# Substitutions in a nanobody designed against a BolA family protein

The target was a BolA family transcriptional regulator from Pseudomonadota: MNNDKLISEVKELLSKRFNTTRIEIIDDSENHVGHSGNSGGAHLNLEIVSVDFEGLSRVERHKFIYKCLDGFIPVKIHALKVLALSPSEL

The binder began as this nanobody: QVQLQESGGGLVQPGGSLRLSCAASGSISDLYDMGWYRQAPGKQREPVAISRVFADAYYAEPVKGRFTISRDNAQNKVYLQMNSLKPEDTAVYYCWLLDLDIFVDSWGQGTQVTVSS

Co-folded model of the target and the binder:
Amino acid sequence: MNNDKLISEVKELLSKRFNTTRIEIIDDSENHVGHSGNSGGAHLNLEIVSVDFEGLSRVERHKFIYKCLDGFIPVKIHALKVLALSPSEL
Amino acid sequence: QVQLQESGGGLVQPGGSLRLSCAASGSISDLYDMGWYRQAPGKQREPVAISRVFADAYYAEPVKGRFTISRDNAQNKVYLQMNSLKPEDTAVYYCWLLDLDIFVDSWGQGTQVTVSS
């Protein structure tokens, strides 16, 4: 399974929506896909740092990210683990 | 450690209705997505309807306006009301839960829905 194109698309979309200083995506799909429950979608771990997250709660940050990726979840991205930070939190 | 138990499948004529139920038990976190996938013969399993914590409910395009997901958080149950059923809806329907604290999903055993004249 090669999700490099998906990851590139997700990074580009997030970069257009948010003023980011770092985006890291790890494809964790092989740790979650066995023979049972094969949905074909990716399991991604996202770390994103953006000035746009200053003063926002974890829930608000998650909602903005999920809204940005609405065209990918849940079909292309089966599960998305998110760590969303502001630069002041580094 | 989440167990999912589906019920409500069966045989129905085109245009008919069915209501699927799923109960979750075991070690369930406070935040989870819960919903339904289906798998028709020879096809990959696909999402149908999902009640989501961080977004509005998801519905696959072929079921929009015909299927409605609802949720009873007190009993950790999710329901799928399926109206105006078509032969194309024939599949095994699987209950699905994604724990949002540990990001582990769980699957039910599936319930067969057959829409046939």
């Amino acid at each position: 399974m090669n999700n490099d194109k998906l990851i590139s698309e997700v990074k580009e979309l997030l970069s257009k929506r948010f003023n980011t200083t770092r985006i890291e995506i790890i494809d964790d799909s092989e740790n979650h896909v066995g023979h049972s429950g094969n949905s074909g979608g990716a399991h991604l771990n996202l770390e994103i740092v953006s000035v746009d997250f200053e003063g926002l709660s974890r829930v608000e940050r998650h909602k903005f990210i999920y809204k940005c990726l609405d065209g990918f979840i849940p079909v292309k991205i089966h599960a998305l683990k998110v760590l969303a930070l502001s630069p002041s939190e580094l | 450690q989440v167990q999912l138990q589906e019920s409500g499948g069966g045989l129905v004529q085109p245009g008919g209705s069915l209501r699927l139920s799923c109960a979750a038990s075991g070690s369930i976190s406070d935040l989870y997505d819960m919903g339904w996938y289906r798998q028709a013969p020879g096809k990959q399993r696909e999402p149908v309807a999902i009640s989501r914590v961080f977004a509005d409910a998801y519905y696959a395009e072929p079921v929009k306006g015909r299927f409605t997901i609802s949720r009873d958080n007190a009993q950790n149950k999710v329901y799928l009301q399926m109206n105006s059923l078509k032969p194309e809806d024939t599949a095994v329907y699987y209950c699905w839960l994604l724990d949002l604290d540990i990001f582990v999903d769980s699957w039910g055993q599936g319930t067969q829905v057959t829409v046939s004249s």

The target site spanned a helical face from Arg58 to Asp70, a loop carrying Ile73, Pro74, Val75 and His78, and a strand from Ala79 to Val82, with loop residues Ser36 and Ser39 alongside. Numbering is sequential along each chain and follows no antibody scheme.

All structures and binding effects here are model predictions, and experiments might show otherwise. Each step made a substitution in the parent, the best nanobody so far, and was judged against it.

## Step 1: phenylalanine 103 to tyrosine

Phe103, in CDR3, lay against target Leu80 and Lys81. Tyrosine was predicted to be harmless but no help, so the parent stayed. The ring kept the same neighbours, and its added hydroxyl found no steady partner.

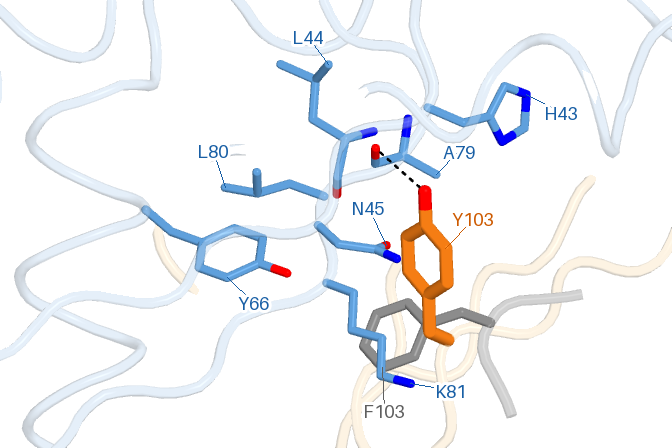
Phenylalanine 103 (gray, old) to tyrosine (orange, new), with target residues including Leu80 and Lys81 in blue. Only one of the repeated predictions is pictured each time, with dashes for its possible hydrogen bonds; the text counts only contacts that most of the models share.

## Step 2: leucine 100 to aspartate

Leu100, in CDR3, only grazed target Arg58. Predicted binding was weaker with aspartate, which was dropped. Asp100 made no lasting contact, although binder Phe103 reached target Ala79. The new charge may have been costly without a partner.

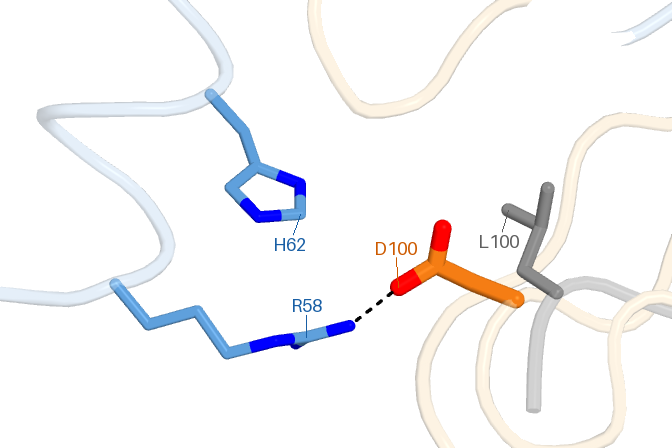
Leucine 100 to aspartate, with target Arg58 and His62.

## Step 3: phenylalanine 54 to histidine

Phe54, in CDR2, rested on target Val59, His62, Lys63 and Tyr66. Histidine was predicted to impair binding severely and was rejected. The variant could not be placed reliably, but a smaller, more polar ring plausibly suited this largely nonpolar helical patch poorly.

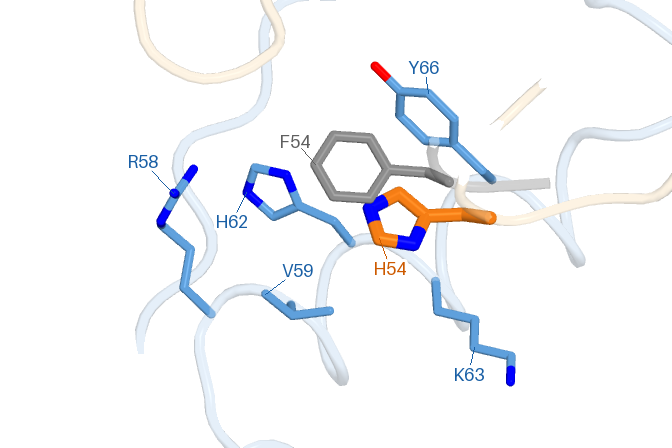
Phenylalanine 54 to histidine, with target Val59, His62, Lys63 and Tyr66.

## Step 4: tryptophan 96 to threonine

Trp96, at the base of CDR3, leaned on target His78. Threonine was predicted to improve binding, and this variant became the parent.

Thr96 itself had no steady hold on the target. However, binder Leu31 now met target Val59, and binder Leu100 met target Tyr66. Binder Arg52 traded its salt bridge with target Asp70 for a hydrogen bond to that residue's backbone. Removing the bulky ring probably let the nanobody settle differently against the helix.

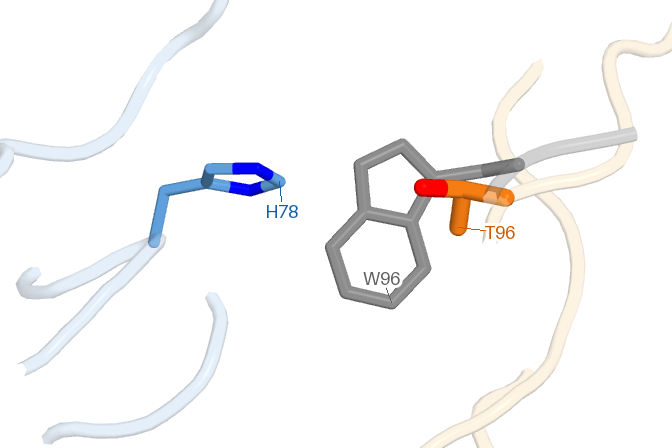
Tryptophan 96 to threonine, with target His78.

## Step 5: phenylalanine 103 to glutamate

In the new parent, Phe103 touched target His62, Lys81 and Val82. Glutamate was predicted to be very harmful and was not kept. It formed a salt bridge with target Arg58, hydrogen-bonded to His62 and still touched Lys81. These polar gains apparently could not replace an aromatic ring.

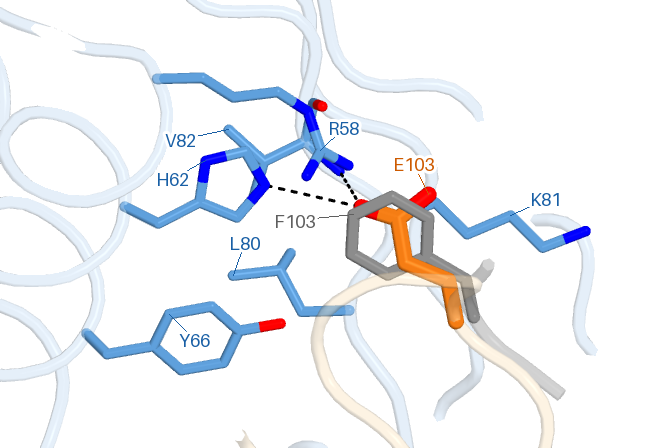
Phenylalanine 103 to glutamate, with target Arg58, His62, Lys81 and Val82.

## Step 6: arginine 52 to glutamate

Arg52, in CDR2, hydrogen-bonded to the backbone of target Asp70 and Ile73. With glutamate, predicted binding was far weaker, and arginine stayed. No dependable binding arrangement emerged. Glutamate cannot donate hydrogen bonds to backbone carbonyls, and Asp70 may also have repelled it.

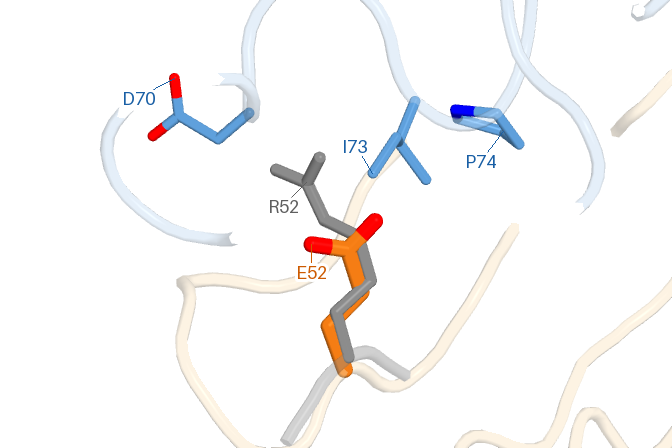
Arginine 52 to glutamate, laid onto the parent's pose, with target Asp70, Ile73 and Pro74.

## Step 7: aspartate 101 to glycine

Asp101, in CDR3, held target Arg58 through a salt bridge and a hydrogen bond from its own backbone. Glycine was predicted to impair binding greatly and was discarded. Gly101 hardly reached Arg58, and binder Phe54 lost target His62. Losing the charge pair probably mattered, and glycine may also have loosened the loop.

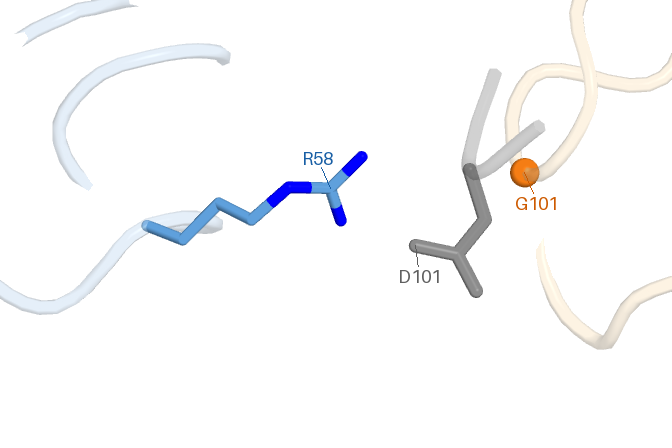
Aspartate 101 to glycine, with target Arg58.

## Step 8: aspartate 101 to glutamine

Starting again from Asp101 and its grip on target Arg58, this step tried a longer, neutral side chain. Predicted binding was weaker, though the drop was smaller than with glycine, and aspartate stayed. Gln101 merely brushed Arg58, suggesting that polarity alone could not stand in for the negative charge.

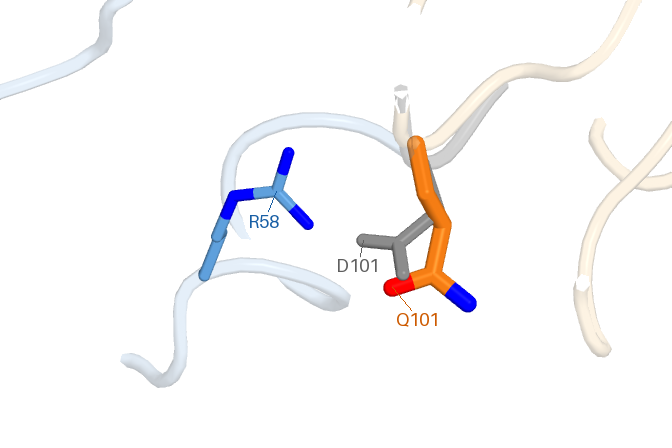
Aspartate 101 to glutamine, with target Arg58.

## Step 9: phenylalanine 103 to leucine

Phe103 still sat against target His62, Lys81 and Val82. Leucine was predicted to be very harmful, so the parent was unchanged. Leu103 lay along target Ala79, Leu80 and Lys81, away from His62, and binder Asp101 lost its backbone hydrogen bond to target Arg58. A flat ring seemed to bridge helix and strand better than a branched hydrophobic group.

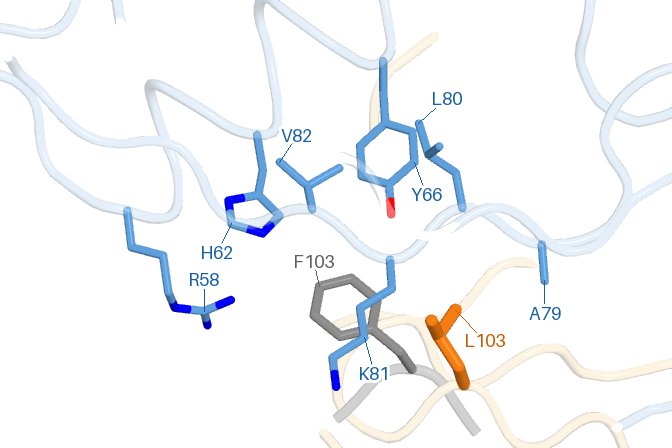
Phenylalanine 103 to leucine, with target His62 and Ala79 through Val82.

## Step 10: isoleucine 50 to tyrosine

Ile50, in CDR2, touched target Pro74. Predicted binding became much weaker with tyrosine, which was set aside. Tyr50 also touched Pro74, so the contacts did not explain the loss; crowding by the larger ring was one possibility.

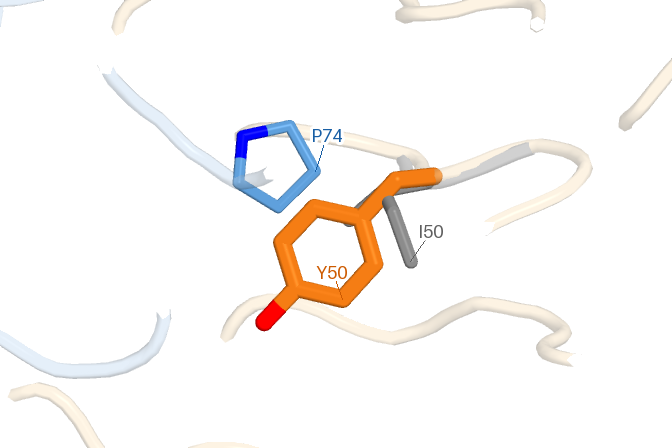
Isoleucine 50 to tyrosine, with target Pro74.

## Step 11: aspartate 105 to glutamate

Asp105, in CDR3, hydrogen-bonded to target His78. Glutamate was predicted to be helpful and was carried forward with Thr96. It kept the hydrogen bond and also lay against the histidine, while binder Ile50 drew away from target Pro74. The extra methylene probably added packing without sacrificing the polar contact.

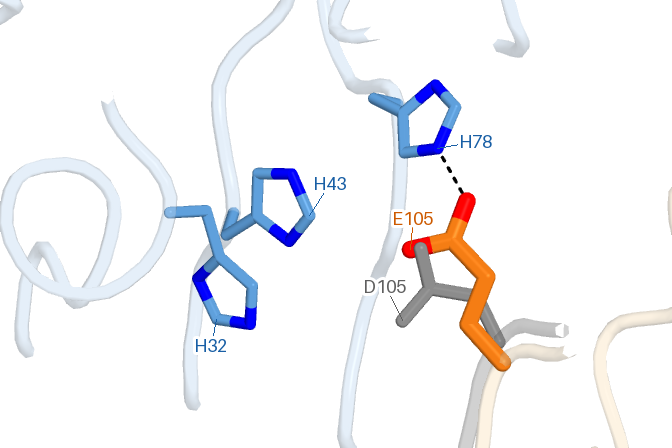
Aspartate 105 to glutamate, with target His32, His43 and His78.

## Step 12: glutamate 105 to serine

Glu105 both hydrogen-bonded to target His78 and rested against it. Serine was predicted to impair binding sharply, and glutamate remained. The modelled complex was too uncertain to interpret, but serine, being short and uncharged, probably could not hold His78 as either acid had.

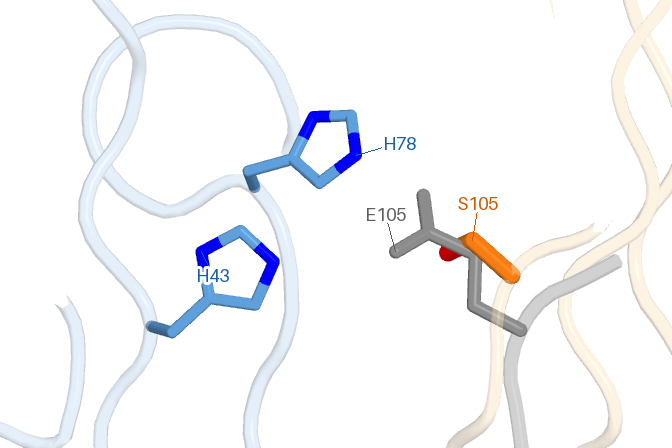
Glutamate 105 to serine, with target His43 and His78.

## Step 13: leucine 31 to aspartate

Leu31, in CDR1, made a hydrophobic contact with target Val59. Predicted binding was far weaker with aspartate, so leucine stayed.

Asp31 formed a salt bridge with target Arg58, and binder Arg52 returned from the backbone of target Asp70 to a salt bridge with it. Binder Leu100 lost target Tyr66, and binder Tyr37 lost target Ser39. This reversed much of the rearrangement in step 4, suggesting that the nonpolar fit was worth more than the new charge pairs.

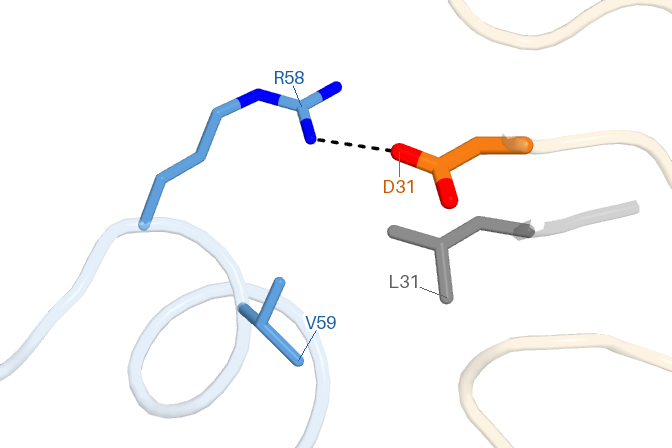
Leucine 31 to aspartate, with target Arg58 and Val59.

## Step 14: phenylalanine 103 to tyrosine

The substitution from step 1 was repeated in a parent carrying Thr96 and Glu105, where Phe103 lay on target Leu80, Lys81 and Val82. Predicted binding was stronger, and the variant became the parent.

Tyr103 stayed against target Leu80 and Lys81 while hydrogen-bonding to Arg58, His62 and the backbone of Val82. Binder Trp107 also reached target Ser36. The intervening substitutions had probably brought the hydroxyl within reach of partners, though their separate shares in this were untested.

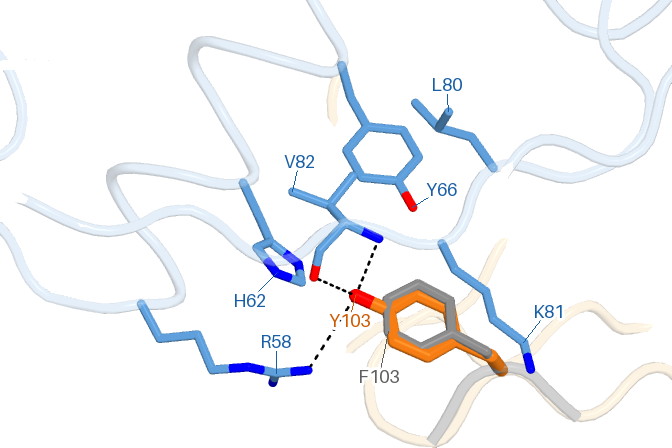
Phenylalanine 103 to tyrosine, with target Arg58, His62 and Leu80 through Val82.

## Step 15: arginine 52 to leucine

Arg52 still bonded to the backbone of target Asp70 and Ile73. Leucine was predicted to be very harmful and was rejected. It only skimmed target Ile73 and Pro74. Binder Ile50 regained Pro74, but binder Pro47 lost it, and binder Trp107 lost target His78. Leucine and glutamate both lack arginine's reach and hydrogen-bond donors, a likely common cause of their losses.

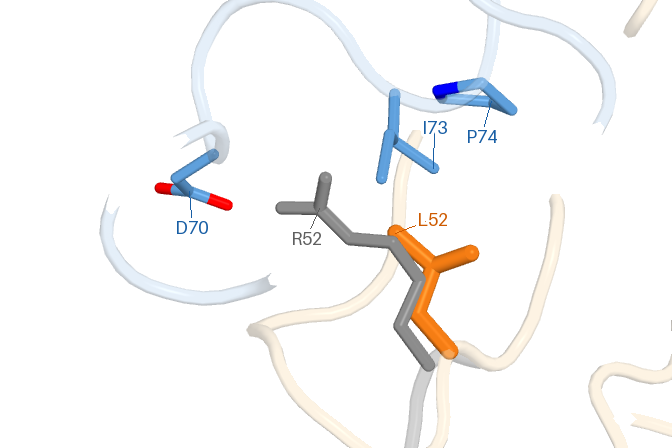
Arginine 52 to leucine, with target Asp70, Ile73 and Pro74.

## Step 16: tyrosine 103 to tryptophan

Tyr103 combined packing on the target strand with hydrogen bonds to target Arg58, His62 and Val82. Tryptophan was predicted to impair binding, and tyrosine was retained. Trp103 covered target His62, Leu80, Lys81 and Val82 without those hydrogen bonds, and binder Trp107 lost target Ser36. A larger ring apparently did not make up for the hydroxyl.

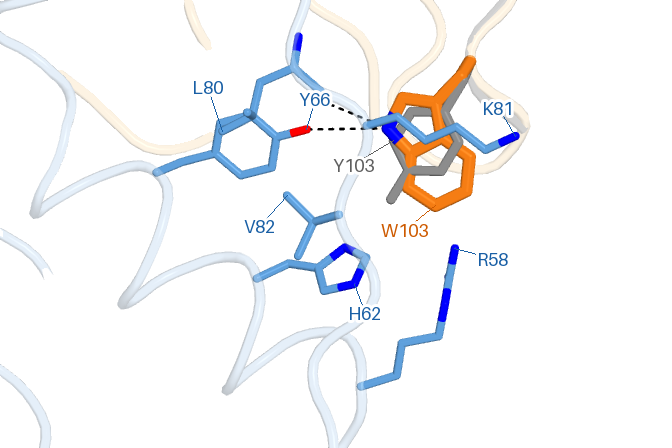
Tyrosine 103 to tryptophan, with target Arg58, His62 and Leu80 through Val82.

## The resulting nanobody

The best design came from step 14: QVQLQESGGGLVQPGGSLRLSCAASGSISDLYDMGWYRQAPGKQREPVAISRVFADAYYAEPVKGRFTISRDNAQNKVYLQMNSLKPEDTAVYYCTLLDLDIYVESWGQGTQVTVSS

It carried tryptophan 96 to threonine, aspartate 105 to glutamate and phenylalanine 103 to tyrosine. Its predicted binding was much stronger than that of the starting nanobody, and its interface was modelled with confidence.

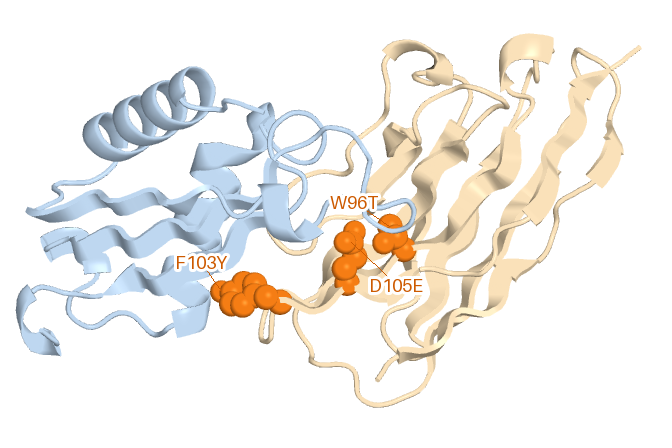
The whole final complex, with the target in pale blue, the binder in pale orange and the side chains that differ from the start as orange spheres.

## What this target wants from a binder

On the target's helical face, the predictions favored nonpolar cover from binder Leu31, Phe54 and Leu100, flanked by binder Asp101 pairing with target Arg58 and binder Arg52 bonding to the backbone of target Asp70 and Ile73. Between helix and strand, they favored an aromatic ring at binder position 103, ideally tyrosine once its hydroxyl could find partners. Near target His78, they favored a long acidic side chain at binder position 105 and threonine over bulky tryptophan at 96. Binder Tyr37, Pro47, Tyr58, Leu98 and Trp107 also made contacts but were never varied.

The predictions argued against enlarging binder Ile50 to tyrosine, removing the charge at 101 or 105, and replacing Arg52 with an acidic or nonpolar residue. They also disfavored trading hydrophobic side chains for acids around target Arg58, even when a new salt bridge formed.